User: The target is a PadR family transcriptional regulator from an unclassified Haloarcula, possibly just one domain of it.

Target sequence: MPSQRELLLMLFEESEQHKIEGRTRLQKLVFLVQQLWDQSDSEVFNFEPYDYGPFSADILHELDHMEEDGLIEEQVTRLPKGKKYTYTLTDQGEQYLSETSDVSDGEIGSVVQRVISQFDSMPISRLLEYVYNKFPDYTVNSKL

Starting nanobody: EVQLVESGGGLVQAGGSLRLSCVASGITLGGYFLAWYRQPPGNERDWVATIDYRGIKYADSVKGRFTVSRDNAKNTLYLQMNSLEPEDTATYYCWDEAHEIWGQGTLVTVSS

Modelled complex:
């Protein structure tokens, strides 16, 4: 079972240019890895159903810690007067993950590779539509 | 056609109230990161409020006067503006971070 940090780093390593564009994209990619990983009796991240699909606040908290520790870099880019968050794996983050190679070589590493290859190239609107249609229990109300 | 459309702007006297709407079409209002911004005449866009998974945050200049809410069934984000001041005069825009799109804006003019 990878740690929260290890799972996120595996996603960044498999992504093109070691970069993932957008907090929402990252949320959905992690969710898909956990759904496709058949061996999980406990989840690495806990996802709650929200009006916009599955969401885990712990992903955002771990991203903050990883940036503080120098494992990733957050870039905020201005796009027509808005903000775009882009996350890039650093050399230190890549080295950190290489020191845990046993985890990344396991079944979870194959699932991460599959999720990235299939879903990371989708425009965000298609990715959101896919998740909403395939996992409707996560898009119904948040009765919380 | 994918777009966000703001409405509800207009001319109002100081101390008055307006309710702005931002309706999404062609997409579901995405994510947990939605916001209102405003652009006063001759100035850059300023942040007004954000709604996300942690709750709602407001710029200091609007705290206690403005309220953000959403109606998922109508695919709509709202901004209730009370106790309006001439300094609130601006074009108001909604922002959907997940889809990286802006609305076209709705003009609010507050007269003294």

Where is the site?

Advisor: The nanobody's CDR1 lies against the target's Tyr52 and Phe55, CDR2 reaches Ala57 and Leu60, and CDR3 spans Arg23, Thr24, Lys84, Tyr85 and the helix carrying Leu128. Numbering is sequential along each chain, with no antibody scheme. All structures and binding effects here are predictions, not experimental measurements.

User: The first round tries Phe33Asn in CDR1. What happens?

Advisor: Predicted affinity falls. The binder's Phe33 rests against the target's Arg23 and Leu60, and with Asn no reliable pose emerges. A small neutral amide probably gives up that packing without enough in return. The starting design remains the incumbent, the best so far.

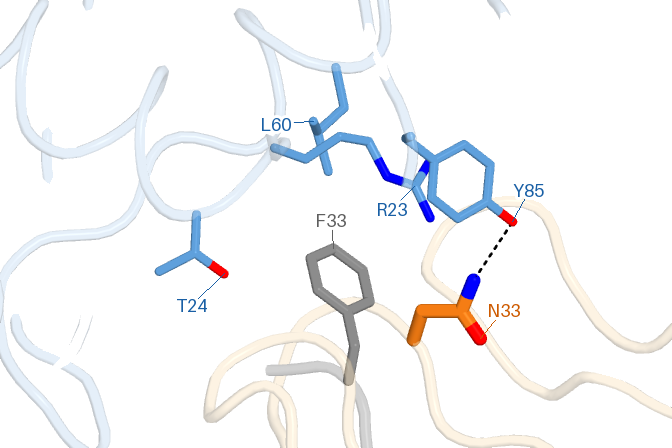
Phe33Asn, with the old side chain gray, the new one orange, and target residues including Arg23 and Leu60 blue. These views use one predicted model apiece and draw its polar contacts as dashes; some don't hold up in repeat predictions, and the text doesn't count them.

User: What about Leu29His, Tyr32Glu and His99Phe together?

Advisor: The trio outperforms in silico and becomes the incumbent. In CDR1, Leu29 only grazes the target's Tyr52, whereas His29 contacts Tyr52 and Tyr132 and hydrogen-bonds to the Asp51 backbone. Glu32 gives up the tyrosine's bonds to the target backbone, but bonds to Thr24 and turns a hydrogen bond with Lys28 into a salt bridge. In CDR3, Phe99 adds the target's Tyr52 and Ile124 to Ser125 and Leu128, a largely hydrophobic patch. No single change can take the credit.

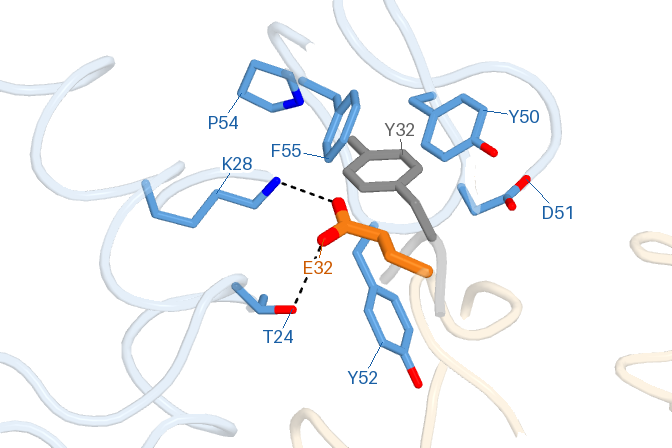
Tyr32Glu, with the target's Thr24, Lys28, Tyr50, Tyr52 and Phe55.

User: And Phe33Glu on that background?

Advisor: It is predicted to be beneficial and is carried forward. Packing against the target's Arg23, Phe55 and Leu60 gives way to a salt bridge with Arg23 and a hydrogen bond to Tyr85. The pose shifts: the binder's Tyr37 and Arg45 gain bonds to the target's Lys83 and Arg78, while binder Glu32 loses its bonds to Thr24 and Lys28. Charge pairing, which Asn cannot offer, plausibly repays the lost ring.

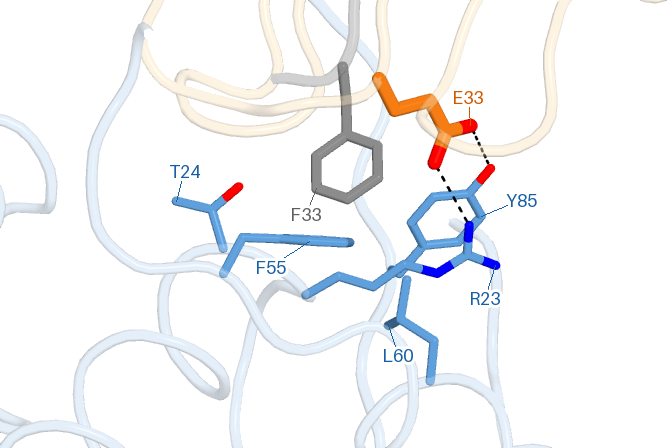
Phe33Glu, with the target's Arg23, Phe55, Leu60 and Tyr85.

User: How does Glu100Asp fare in CDR3?

Advisor: It is far inferior by the score, so the incumbent stands. The binder's Glu100, though near the like-charged target Glu21, lies against Lys84 and shares a backbone hydrogen bond with Lys83. Asp only brushes these lysines, and the binder's Arg45 and Trp95 also lose bonds. The same charge on a shorter side chain seems insufficient.

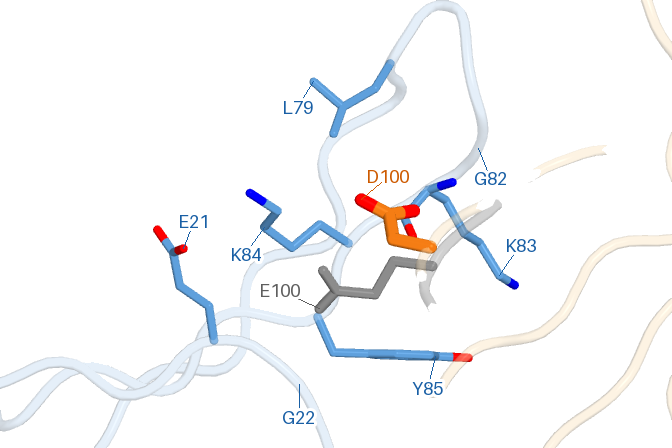
Glu100Asp, with the target's Glu21, Lys83 and Lys84.

User: What do Thr28Asn, Tyr53Glu and Glu97Tyr do as a set?

Advisor: They are expected to hurt badly and are dropped. No trustworthy pose is found. The binder's Thr28 is peripheral, but its Tyr53 in CDR2 covers the target's Phe55, Ala57 and Leu60 and bonds to His61, while its Glu97 in CDR3 bonds to Thr24 and the Arg23 backbone. Either of those two losses could be responsible.

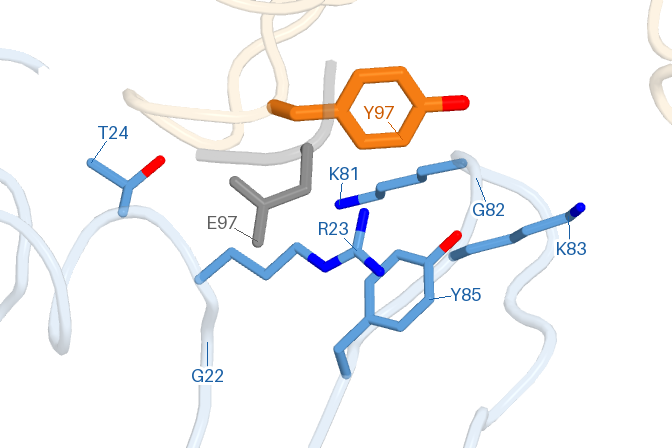
Glu97Tyr, with the target's Arg23, Thr24 and Tyr85.

User: Suppose CDR1 takes Gly30Asp, Gly31Asn and Glu33Arg.

Advisor: Predicted affinity falls steeply, and the incumbent stays. Both glycines scarcely meet the target, whereas the binder's Glu33 pairs with the target's Arg23. Putting another positive charge there may be why no dependable pose appears, though replacing the glycines could also distort the loop.

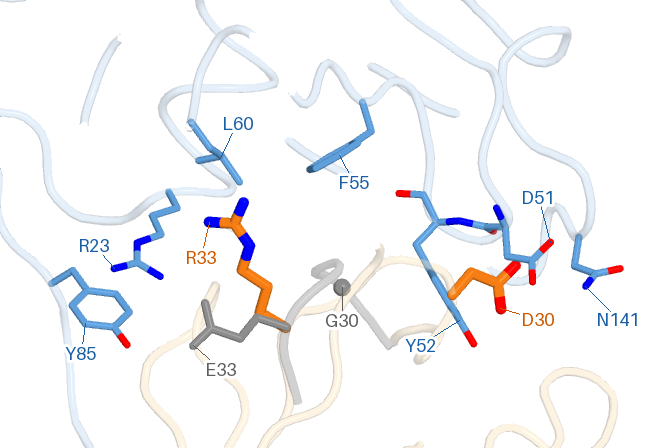
Glu33Arg and Gly30Asp, laid onto the earlier pose, with the target's Arg23, Asp51, Tyr52 and Tyr85.

User: What does Phe99Trp do?

Advisor: It underperforms heavily in silico and is not kept. Trp meets the same target residues as Phe: Ile124, Ser125 and Leu128. Elsewhere, the binder's Glu32 gains contact with the target's Thr24, but binder Arg45 and Glu100 lose their bonds to Arg78 and Lys83. The larger ring may nudge the nanobody away from that strand region.

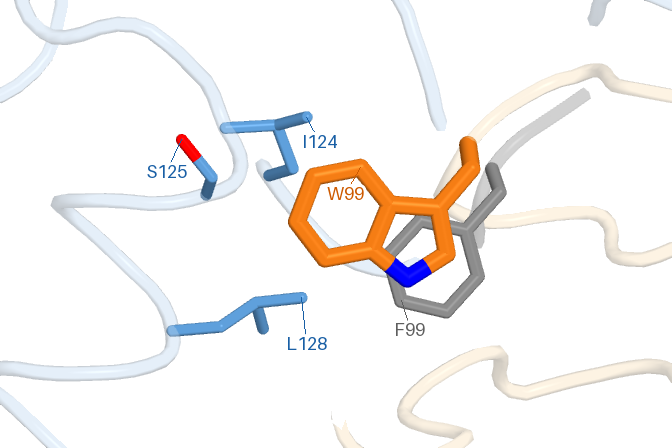
Phe99Trp, with the target's Ile124, Ser125 and Leu128.

User: And Gly31Arg alone?

Advisor: This is predicted to be deleterious, leaving the incumbent in place. The glycine grazes the target's Thr24 and Tyr52, and Arg grazes only Tyr52. The binder's Glu32 even regains its bonds to the target's Thr24 and Lys28, so the contacts do not explain the decline.

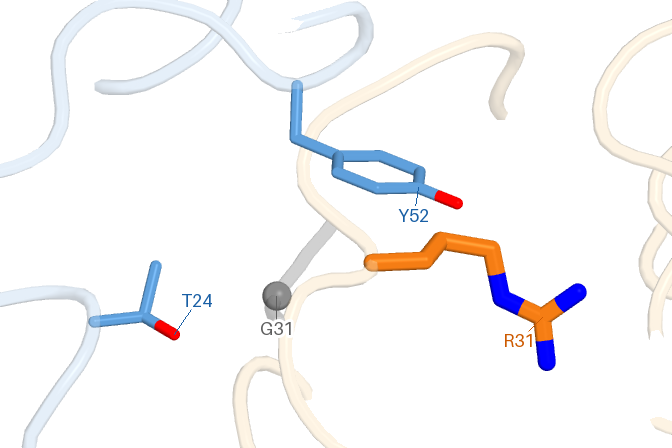
Gly31Arg, with the target's Thr24 and Tyr52.

User: How about Gly30Asn, Glu32Gly and Tyr53Ala?

Advisor: The combination is much inferior by the score and is discarded. The binder's Asn30 picks up the target's Tyr50, but Gly32 loses the glutamate's packing against Tyr50, Tyr52 and Phe55. Binder Ala53 keeps only Phe55, giving up Ala57, Leu60 and His61, and binder Arg54 ends up near the target's like-charged Arg23. Stripping two side chains from this aromatic surface probably contributes.

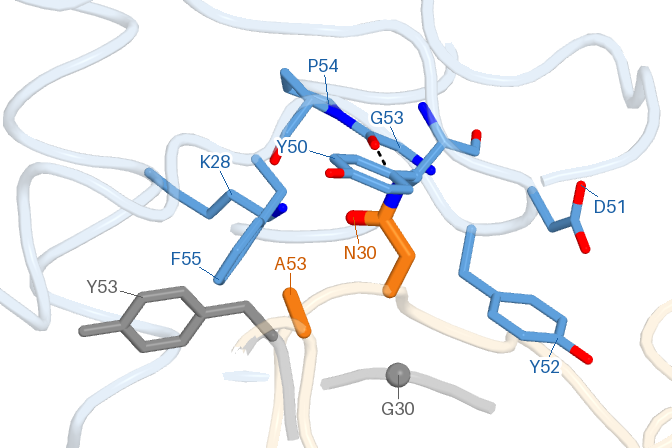
Gly30Asn and Tyr53Ala, with the old binder laid onto the new pose, near the target's Tyr50, Tyr52 and Phe55.

User: What comes of Gly30Ser, Glu32Asp and Glu33Asp?

Advisor: A large fall in predicted affinity, so none is kept. The variant has no convincing pose. Shorter acids may fail to reach the target's aromatic residues from binder position 32, or its Arg23 from position 33, but the serine's effect cannot be separated out.

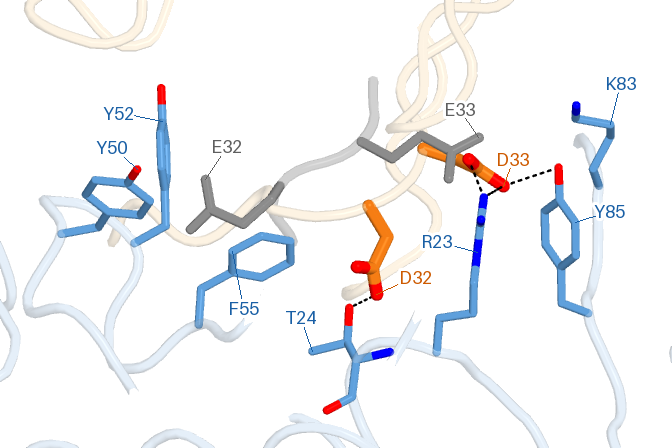
Glu32Asp and Glu33Asp, with the target's Arg23, Tyr52, Phe55 and Tyr85.

User: Take Ala98Lys in CDR3.

Advisor: It is expected to hurt greatly, and the incumbent holds. The binder's Ala98 sits against the target's Thr24, and Lys yields no reliable pose. There may be too little room for a long, charged side chain.

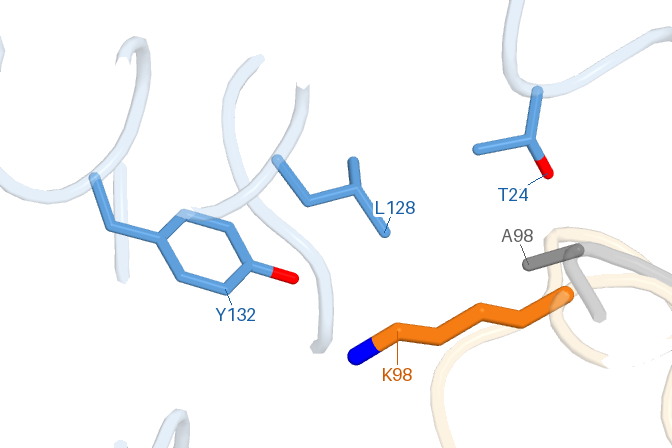
Ala98Lys, with the target's Thr24, Leu128 and Tyr132.

User: What is the result of Gly31Thr?

Advisor: Predicted affinity rises sharply, making this the new incumbent. Like the glycine, the binder's Thr31 barely reaches the target's Tyr52. Binder Glu100 gains contact with the target's Glu21, and binder Glu32 loses Tyr50, which hardly explains so large a gain. A compact, branched residue might steady CDR1 in a way that Gly and Arg do not, but that is conjecture.

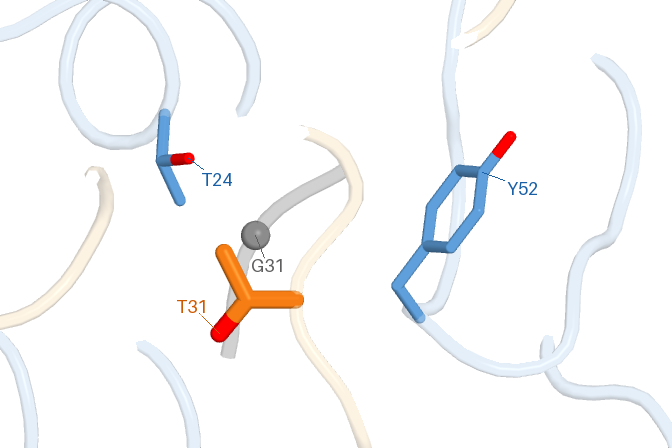
Gly31Thr, with the target's Thr24 and Tyr52.

User: And Ala98Leu, Phe99Leu and Ile101Leu in CDR3?

Advisor: Together they are predicted to be strongly deleterious and are set aside. No credible pose results. The binder's Leu98 may crowd the target's Thr24, and Leu99 may cover Ile124 and Leu128 less well than a ring. Binder Ile101 only skims the target's Lys81 and Gly82, but its replacement cannot be cleared of blame.

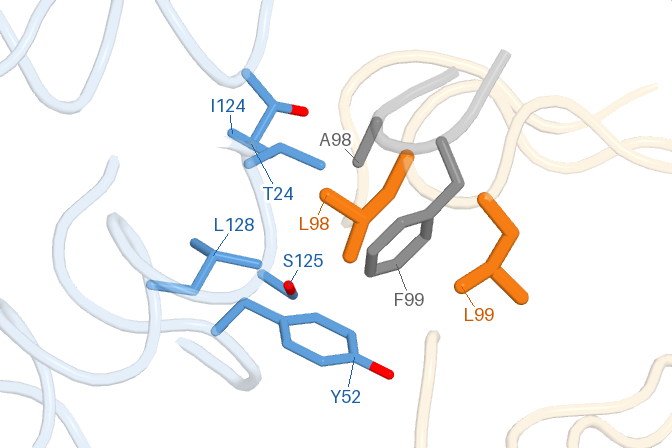
Ala98Leu and Phe99Leu, with the target's Thr24, Ile124, Ser125 and Leu128.

User: How does His29Phe compare?

Advisor: It underperforms by a wide margin in silico, so His stays. The binder's His29 now rests against the target's Tyr132 and Thr139, while Phe gives no dependable pose. That spot may prefer a smaller, more polar ring.

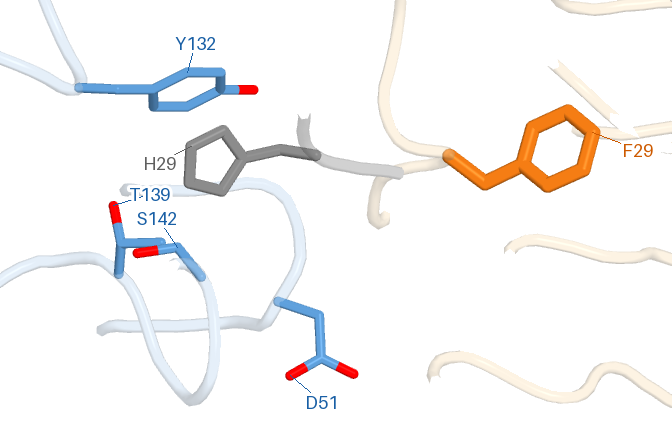
His29Phe, laid onto the earlier pose, with the target's Asp51, Tyr132 and Thr139.

User: What about Glu32Phe?

Advisor: Predicted affinity falls a long way, and Glu is retained. The binder's Glu32 lies against the target's Tyr52 and Phe55, yet Phe finds no convincing pose among these rings. Tyr is accommodated here in the starting design, so Phe's lack of a polar tip, or the shifted pose, may matter more than its bulk.

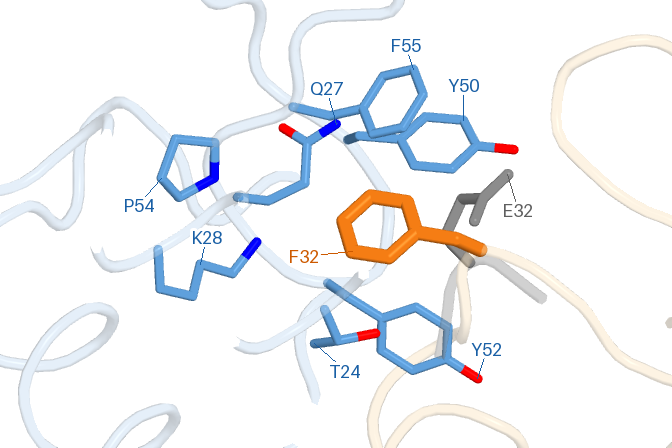
Glu32Phe, with the target's Lys28, Tyr50, Tyr52 and Phe55.

User: And Glu100Tyr?

Advisor: It is far inferior by the score and is not adopted. Tyr removes the like-charge pairing with the target's Glu21, bonds to the backbone of Glu21 and Gly22, and still touches Lys84. However, the backbone bond to Lys83 goes, as do bonds from the binder's Tyr37, Arg45 and Tyr53. Taken with Asp, this suggests that glutamate's length and shape help seat the wider interface.

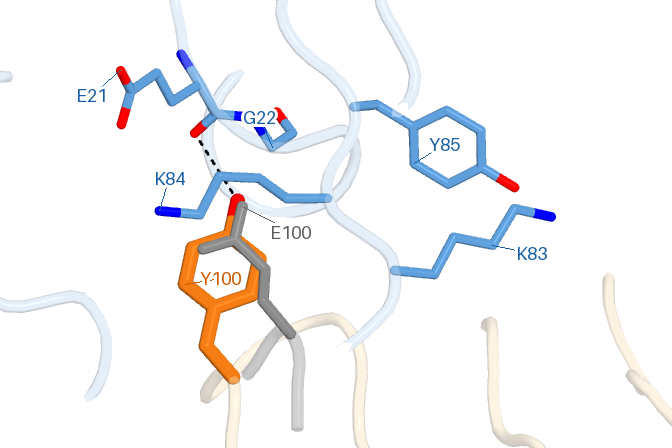
Glu100Tyr, with the target's Glu21, Gly22, Lys83 and Lys84.

User: What happens with His29Pro, Glu33Gln and Phe99Ile?

Advisor: They are expected to hurt severely, and the incumbent is unchanged. No reliable pose emerges. In the binder, Pro29 removes the ring lying against the target's Tyr132, Gln33 cannot form a salt bridge with Arg23, and Ile99 offers no aromatic face to Ile124 and Leu128. Their separate costs are unknown.

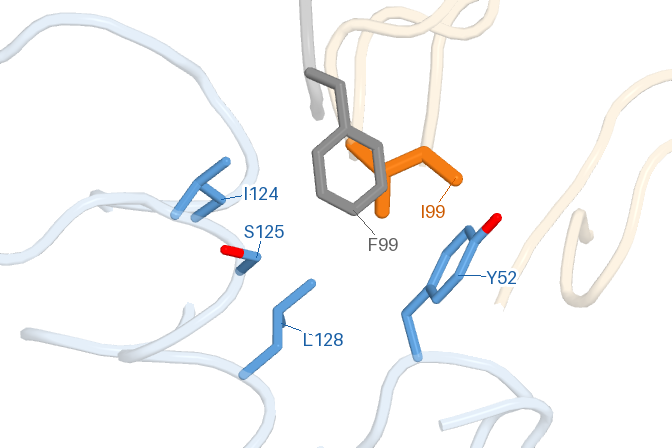
Phe99Ile, with the target's Tyr52, Ile124, Ser125 and Leu128.

User: Which design comes out best, and what does this target want?

Advisor: The best carries Leu29His, Gly31Thr, Tyr32Glu, Phe33Glu and His99Phe. It is far superior to the start by the score, and its interface is predicted with confidence.

Final sequence: EVQLVESGGGLVQAGGSLRLSCVASGITHGTEELAWYRQPPGNERDWVATIDYRGIKYADSVKGRFTVSRDNAKNTLYLQMNSLEPEDTATYYCWDEAFEIWGQGTLVTVSS

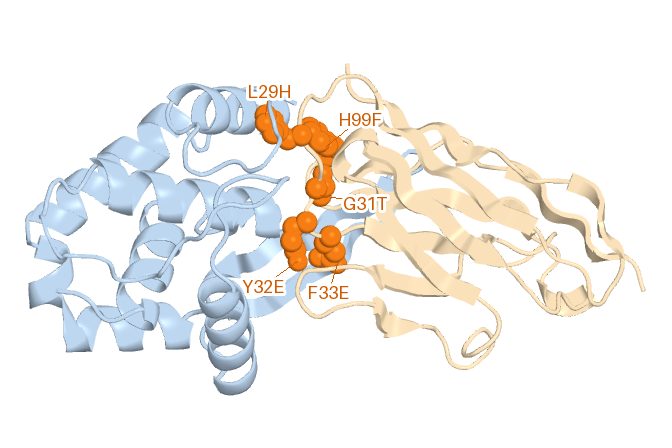
The final complex, with the target pale blue, the binder pale orange and side chains that differ from the start as orange spheres.

In CDR1, the predictions favor Glu33 paired with the target's Arg23, His29 against Tyr132 and Thr139, Glu32 along Tyr52 and Phe55, and Thr31, whose benefit the contacts leave unexplained. In CDR3, they favor a small Ala98 against the target's Thr24, Phe99 on Ile124 and Leu128, and a full-length Glu100 beside Lys83 and Lys84.

The binder's aromatic Tyr53, covering the target's Phe55 and Leu60, and its Glu97, bonding to Arg23 and Thr24, also look worth keeping, though neither is changed alone. The modelled interface is further supported by binder Arg54 pairing with the target's Asp64, binder Asn72 bonding to Asp51, and binder Tyr37, Arg45, Trp95 and Trp102 holding the target stretch from Arg78 to Tyr85.

On the binder, the predictions argue against Phe at 29 or 32, Arg at 31, Asn at 33, Lys at 98, Trp at 99, and Asp or Tyr at 100. Even conservative swaps can be costly, so side-chain length and shape appear to matter as much as charge.